# Side-chain substitutions in a minibinder against YbeY

## The starting design

The starting design is a helical minibinder of 94 residues, modelled against the endoribonuclease YbeY of Streptococcus mutans serotype c. All structures and binding outcomes here are computed, with no experimental measurement behind them.

Target sequence: MYIEMIDETNQVSEEIKNQTLDILEFAAQKTGKEDKEMAVTFVTNERSHELNLKYRDTNRPTDVISLEYKPESSLSFDEEDLADDPDLAEVLTEFDAYIGELFISVDKAREQAQEYGHSFEREMGFLAVHGFLHINGYDHYTPQEEKEMFSLQEEILDAYGLKR

Starting binder sequence: SIEELLRKARKLAELSDFIVFKTKKEPVPNEELIKIIKELKETKVLLAAGMQKLADLIKKHPDYRKQIEHFYNEMEDLSGLFDYQIEEIKKGIQ

Backbone model:
């Protein structure tokens, strides 16, 4: 999986950035998304507030915002055409791989880690996995959906030693 | 690349929306506003070049017109959004 990572806060360590990459690559393997691309942006509560208001009509910051990207239609092509034109290949193949992006509030992650009594590293890992699963259609609107999503999150976090 | 340009332009649109949001709530330093306006204008030039490249690609591969035109129309929409954002951000200059 290709992951573009942007730290707007300048507060996220290289260890946490590498942890985020590793966790999301493992999550992609577990969900069959190895050939996909996404972005992760670390933000302040002020940026999170603007995004939450714009996309969810909710006038407060939140811990993670997941924006799913779906192209207007499936792209189809003849592979012989791609071999002769790299610009055509780019347009027809690279855009299909992008599944979306996460905006993780560093401020909210710190608040929640302190409130829940676990490490900042654990909270950042949890929010990354949680956001990734939402992009991929997992949800928690019902008790059953919540249980399934939570079980997958714990499996991924356990694999990286980030238990509760 | 065309994908890199579109990703950059989408991210710039999101950041510029945030700057517009901030300017309606509090003063933002003129230096920050001028910097984002400059980036919006520079990226518009790149979008125009990208649109021309996509138009040329349609001529070369007419069977793929719909697929290519989708991205052309997005670049055009982003360029129009940047015009709006530039005007809104200018209102915050003191």

The binder's first helix lies across the target's strands and an adjoining helix. Its Arg7 and Lys11 form salt bridges with target Glu4, while its Glu14 and Asp17 pair with target Lys54. The second and third helices and their connecting loop meet a stretch of acidic and nonpolar side chains. There, binder Tyr64 nestles among target Phe77, Asp81, Leu88 and Leu92, and binder Phe71 rests on target Val91 and Phe95. Every substitution is made in the binder, starting from the current lead, the best design up to that point.

## Glutamate 14 to arginine and lysine 53 to phenylalanine

Consider glutamate 14 to arginine with lysine 53 to phenylalanine, a pair predicted to improve binding greatly. In the first helix, Glu14 engages target Lys54 and Tyr55. Arg14 instead lies against target Ile6 and Ala39, hydrogen-bonds to Tyr98 and forms a salt bridge with Glu101. In the second helix, Phe53 still touches target Asp87 but lacks the lysine's salt bridge.

Arginine's long stem and charged tip plausibly suit a nonpolar strand surface bordered by an acid, although this mutant cannot apportion credit between the substitutions. Both are carried forward in the current lead.

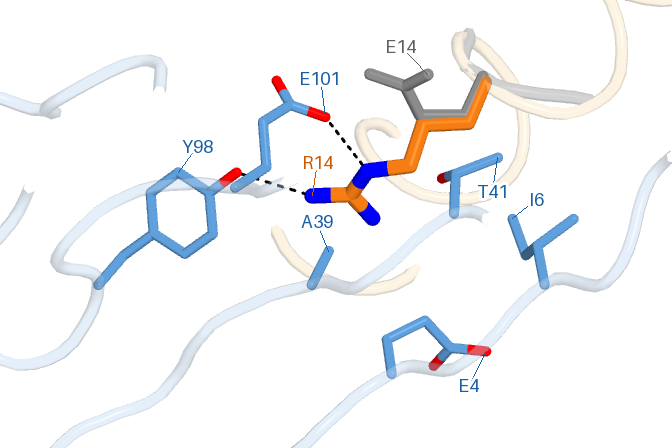
Glutamate 14 (gray) to arginine (orange), with the old binder laid onto the new pose and target residues including Ile6, Ala39, Tyr98 and Glu101 in blue. Throughout, dashed lines are the polar contacts of just the one model drawn; the text follows the consensus of the predictions, so the two can differ.

## Phenylalanine 71 to leucine

What phenylalanine 71 to leucine does, in essence, is leave predicted binding as it was. The smaller side chain in the third helix keeps target Phe95 but loses Val91. Elsewhere, binder Lys66 gains a salt bridge with target Glu72, which may help offset the loss. The current lead is unchanged.

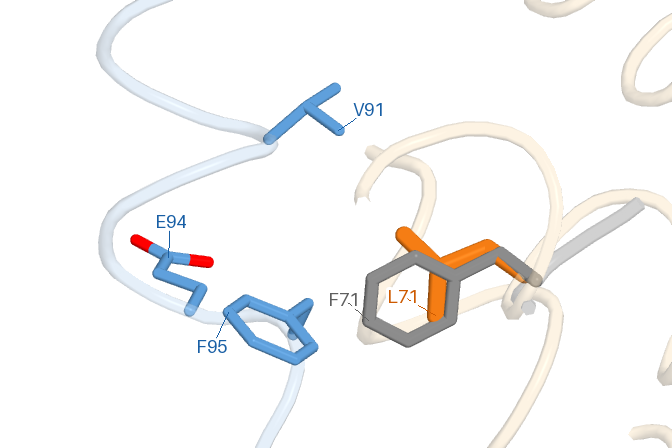
Phenylalanine 71 to leucine, beside target Val91, Glu94 and Phe95.

## Arginine 10 to methionine

Arginine 10 to methionine likely disfavors complex formation, according to the prediction. Both side chains lean on target Tyr98 from the first helix, so direct contacts do not explain the decline. One possibility is that positive charge is useful near this acidic surface. Arg10 is retained.

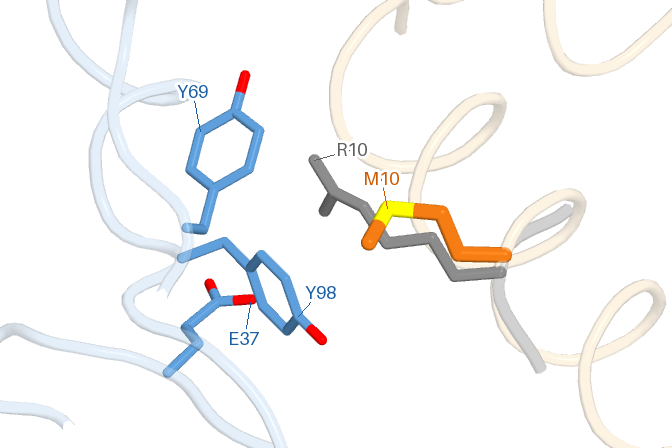
Arginine 10 to methionine, with target Glu37, Tyr69 and Tyr98.

## Lysine 66 to phenylalanine and histidine 70 to aspartate

Computed against the current lead, lysine 66 to phenylalanine with histidine 70 to aspartate is about flat for binding. In the third helix, Lys66 only grazes target Ser73, whereas Phe66 hydrogen-bonds to it through the binder backbone. Asp70 exchanges the histidine's hydrogen bond to target Tyr69 for bonds to Ser73 and the Glu72 backbone. It also approaches the negative charge of target Glu72, perhaps cancelling those gains. Neither substitution is kept.

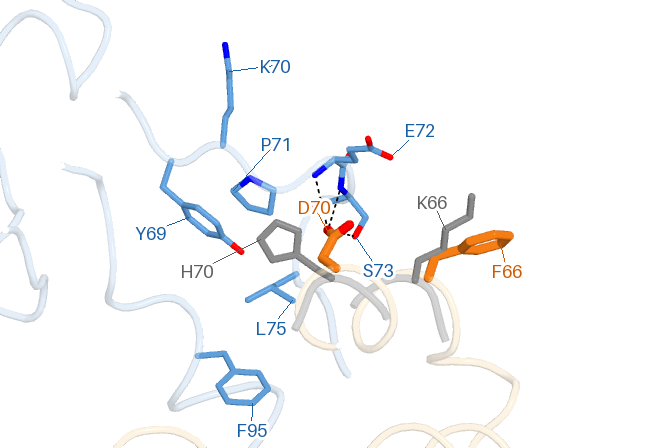
Lysine 66 to phenylalanine and histidine 70 to aspartate, near target Tyr69, Pro71, Glu72 and Ser73.

## Glutamine 67 to glutamate

With glutamine 67 to glutamate, the modelled complex stays about as stable as before. This third-helix position remains against target Leu75 but loses touch with Leu92, and the added charge finds no salt-bridge partner. The current lead keeps Gln67.

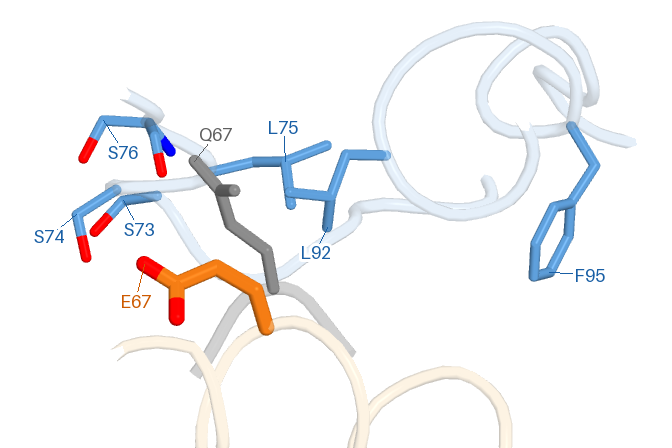
Glutamine 67 to glutamate, with target Leu75, Leu92 and Phe95.

## Histidine 61 to asparagine

Consider histidine 61 to asparagine, which tends to leave predicted binding alone. Both versions of this loop residue hydrogen-bond to target Asp85 and touch Leu88. The amide appears to cover the ring's main role despite less packing against that aspartate. His61 stays.

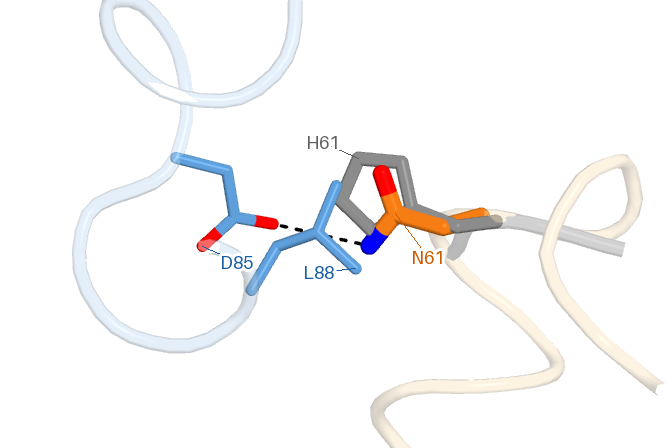
Histidine 61 to asparagine, beside target Asp85 and Leu88.

## Histidine 70 to lysine

What histidine 70 to lysine does is leave computed binding much as it was. Lys70 gives up the hydrogen bond to target Tyr69 and the contact with Pro71, while reaching Glu72 and forming a salt bridge with Asp96. Binder Lys60 meanwhile loses its salt bridge with target Asp85. These changes seem to balance, and the mutant is set aside.

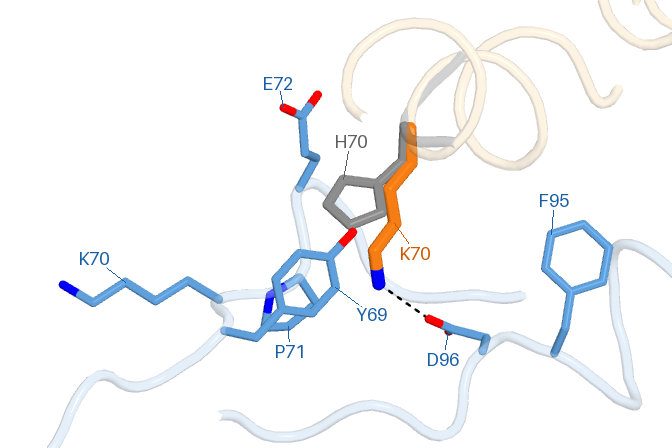
Histidine 70 to lysine, with target Tyr69, Pro71, Glu72 and Asp96.

## Aspartate 63 to lysine

Aspartate 63 to lysine likely favors complex formation, though the predicted gain is slight. Asp63, in the binder's loop, has no lasting contact with the target, whereas Lys63 forms salt bridges with target Asp78 and Asp81. Binder Arg10 also pairs with target Glu37. Reversing the charge beside an acidic patch is a plausible source of the gain, and Lys63 joins the current lead.

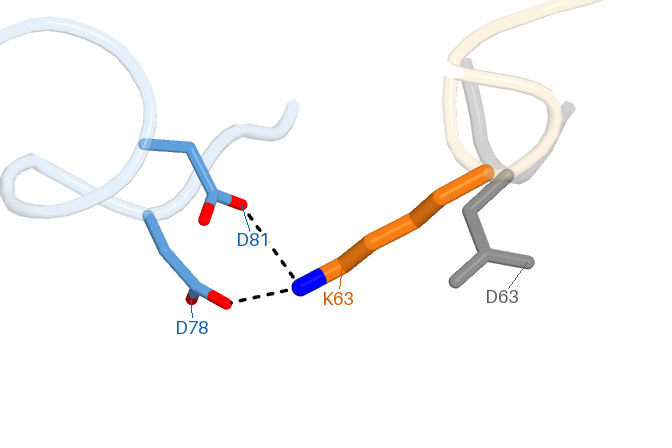
Aspartate 63 to lysine, with target Asp78 and Asp81.

## Phenylalanine 71 to leucine in the Lys63 background

Computed against the current lead, which now carries Lys63, phenylalanine 71 to leucine is positive for binding. Either side chain touches target Val91, Glu94 and Phe95. Nearby, binder Gln67 gains a hydrogen bond to the backbone of target Ser74, and binder Ile68 reaches target Val91.

Leucine may let the third helix settle more comfortably here. The same substitution is neutral in the earlier background, however, and the contacts do not fully explain the difference. Leu71 is carried forward.

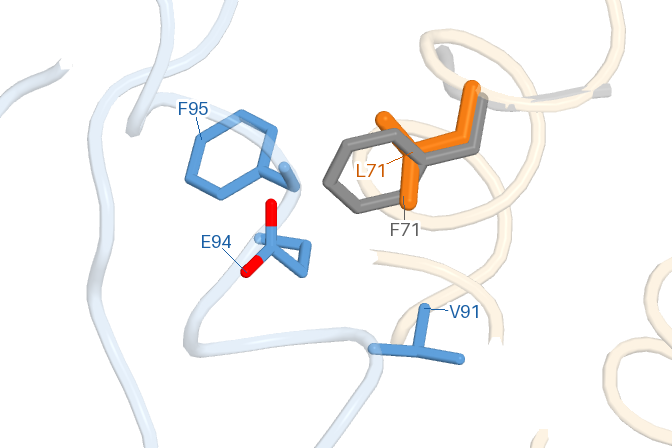
Phenylalanine 71 to leucine, shown with target Val91, Glu94 and Phe95.

## Arginine 14 to lysine and histidine 70 to lysine

Owing to arginine 14 to lysine together with histidine 70 to lysine, the predicted complex weakens sharply. In the current lead, Arg14 engages target Ile6, Ala39, Tyr98 and Glu101, and His70 rests on target Pro71 and Phe95. The mutant cannot be placed reliably, so its contacts are unknown.

Suspicion falls on position 14, since Lys70 alone is tolerated in an earlier background and lysine lacks arginine's broad hydrogen-bonding tip. The paired change cannot establish this, and neither substitution is kept.

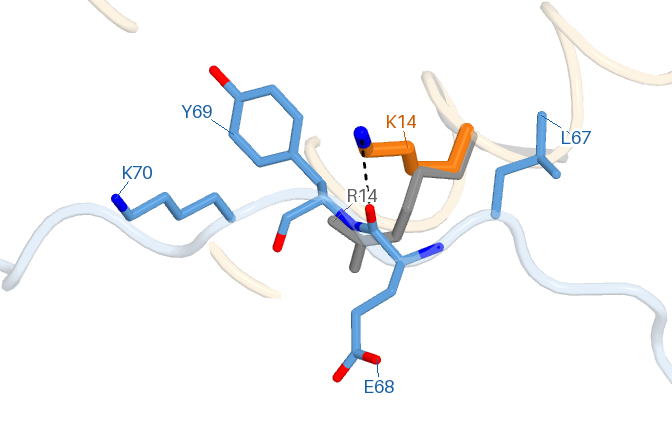
Arginine 14 to lysine, with the old binder laid onto the new pose and target Leu67, Glu68, Tyr69 and Lys70 drawn.

## Arginine 14 to tyrosine

Consider arginine 14 to tyrosine, which is expected to worsen binding severely. Again the binder's placement is uncertain, but here a single substitution is responsible. Tyrosine offers bulk and a hydroxyl, yet cannot replace the salt bridge with target Glu101. Taken together, the variants suggest that this site favors arginine's combination of reach, charge and hydrogen bonding. Arg14 remains.

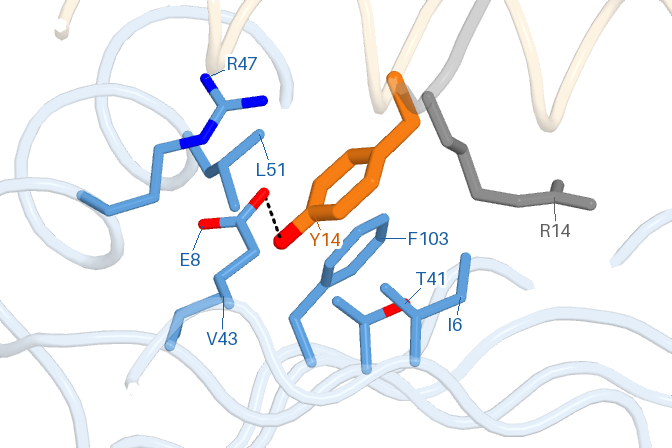
Arginine 14 to tyrosine, with target residues including Ile6, Glu8, Thr41 and Arg47.

## Phenylalanine 53 to tyrosine

What phenylalanine 53 to tyrosine does is leave modelled binding essentially unchanged. The ring stays against target Asp87 and adds a hydrogen bond to it, while binder Lys25 loses its salt bridge with target Glu46. Hydrogen bonds that compete with water often yield little, which may apply here. Phe53 is retained.

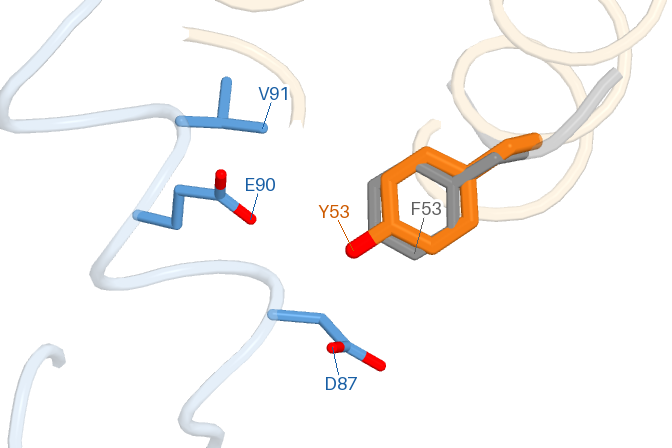
Phenylalanine 53 to tyrosine, beside target Asp87, Glu90 and Val91.

## Glutamine 67 to tryptophan

Glutamine 67 to tryptophan likely leaves complex formation unaffected, as modelled. Trp67 preserves the hydrogen bond to the backbone of target Ser74 and the contact with Phe95. It spreads over target Ser74, Leu75 and Ser76 but leaves Leu92, apparently trading one surface for another. The substitution is not adopted.

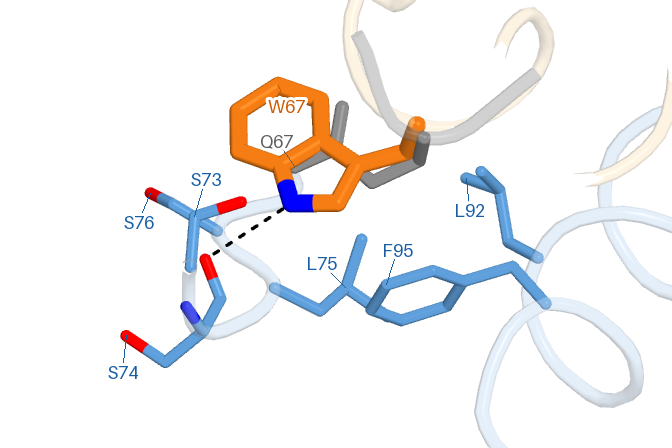
Glutamine 67 to tryptophan, with target Ser74, Leu75, Ser76, Leu92 and Phe95.

## Glutamate 3 to histidine and leucine 15 to tyrosine

Computed against the current lead, glutamate 3 to histidine with leucine 15 to tyrosine comes out about level for binding. In the first helix, His3 hydrogen-bonds to target Glu37 and Glu94, where Glu3 faces like charges. However, Tyr15 loses the leucine's contact with target Ile6, and binder Arg14 loses its packing with that residue and its salt bridge with target Glu101. Relief at one site may mask a cost at the other, and neither substitution is kept.

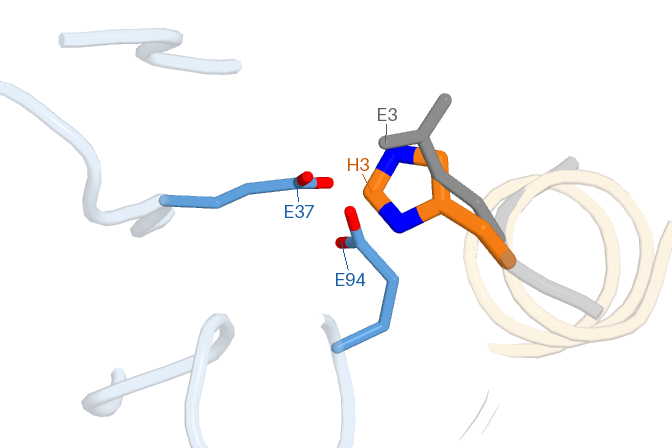
Glutamate 3 to histidine, with target Glu37 and Glu94.

## The final design and what YbeY favors

Final binder sequence: SIEELLRKARKLARLSDFIVFKTKKEPVPNEELIKIIKELKETKVLLAAGMQFLADLIKKHPKYRKQIEHLYNEMEDLSGLFDYQIEEIKKGIQ

The best design overall combines glutamate 14 to arginine, lysine 53 to phenylalanine, aspartate 63 to lysine and phenylalanine 71 to leucine. It is predicted to bind far better than the starting design, and its interface is modelled with confidence.

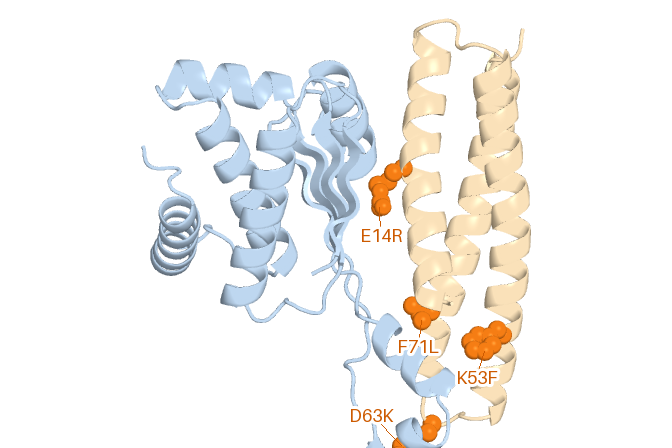
The final complex, with the target pale blue, the binder pale orange and side chains that differ from the start as orange spheres.

The predictions favor a binder that meets the target's acids with well-placed positive charge: arginine at position 14 above all, arginine at 10 and, more modestly, lysine at 63. They also favor leucine at 71, against target Val91 and Phe95, once binder Lys63 is present. Binder Tyr64 sits in the same nonpolar region, though its contribution is untested.

Binder position 53 accepts phenylalanine or tyrosine, 61 accepts histidine or asparagine, and 67 and 70 tolerate varied side chains without predicted gain. The changes to avoid, on these predictions, are methionine at 10, tyrosine at 14 and probably lysine at 14, where positive charge alone appears insufficient.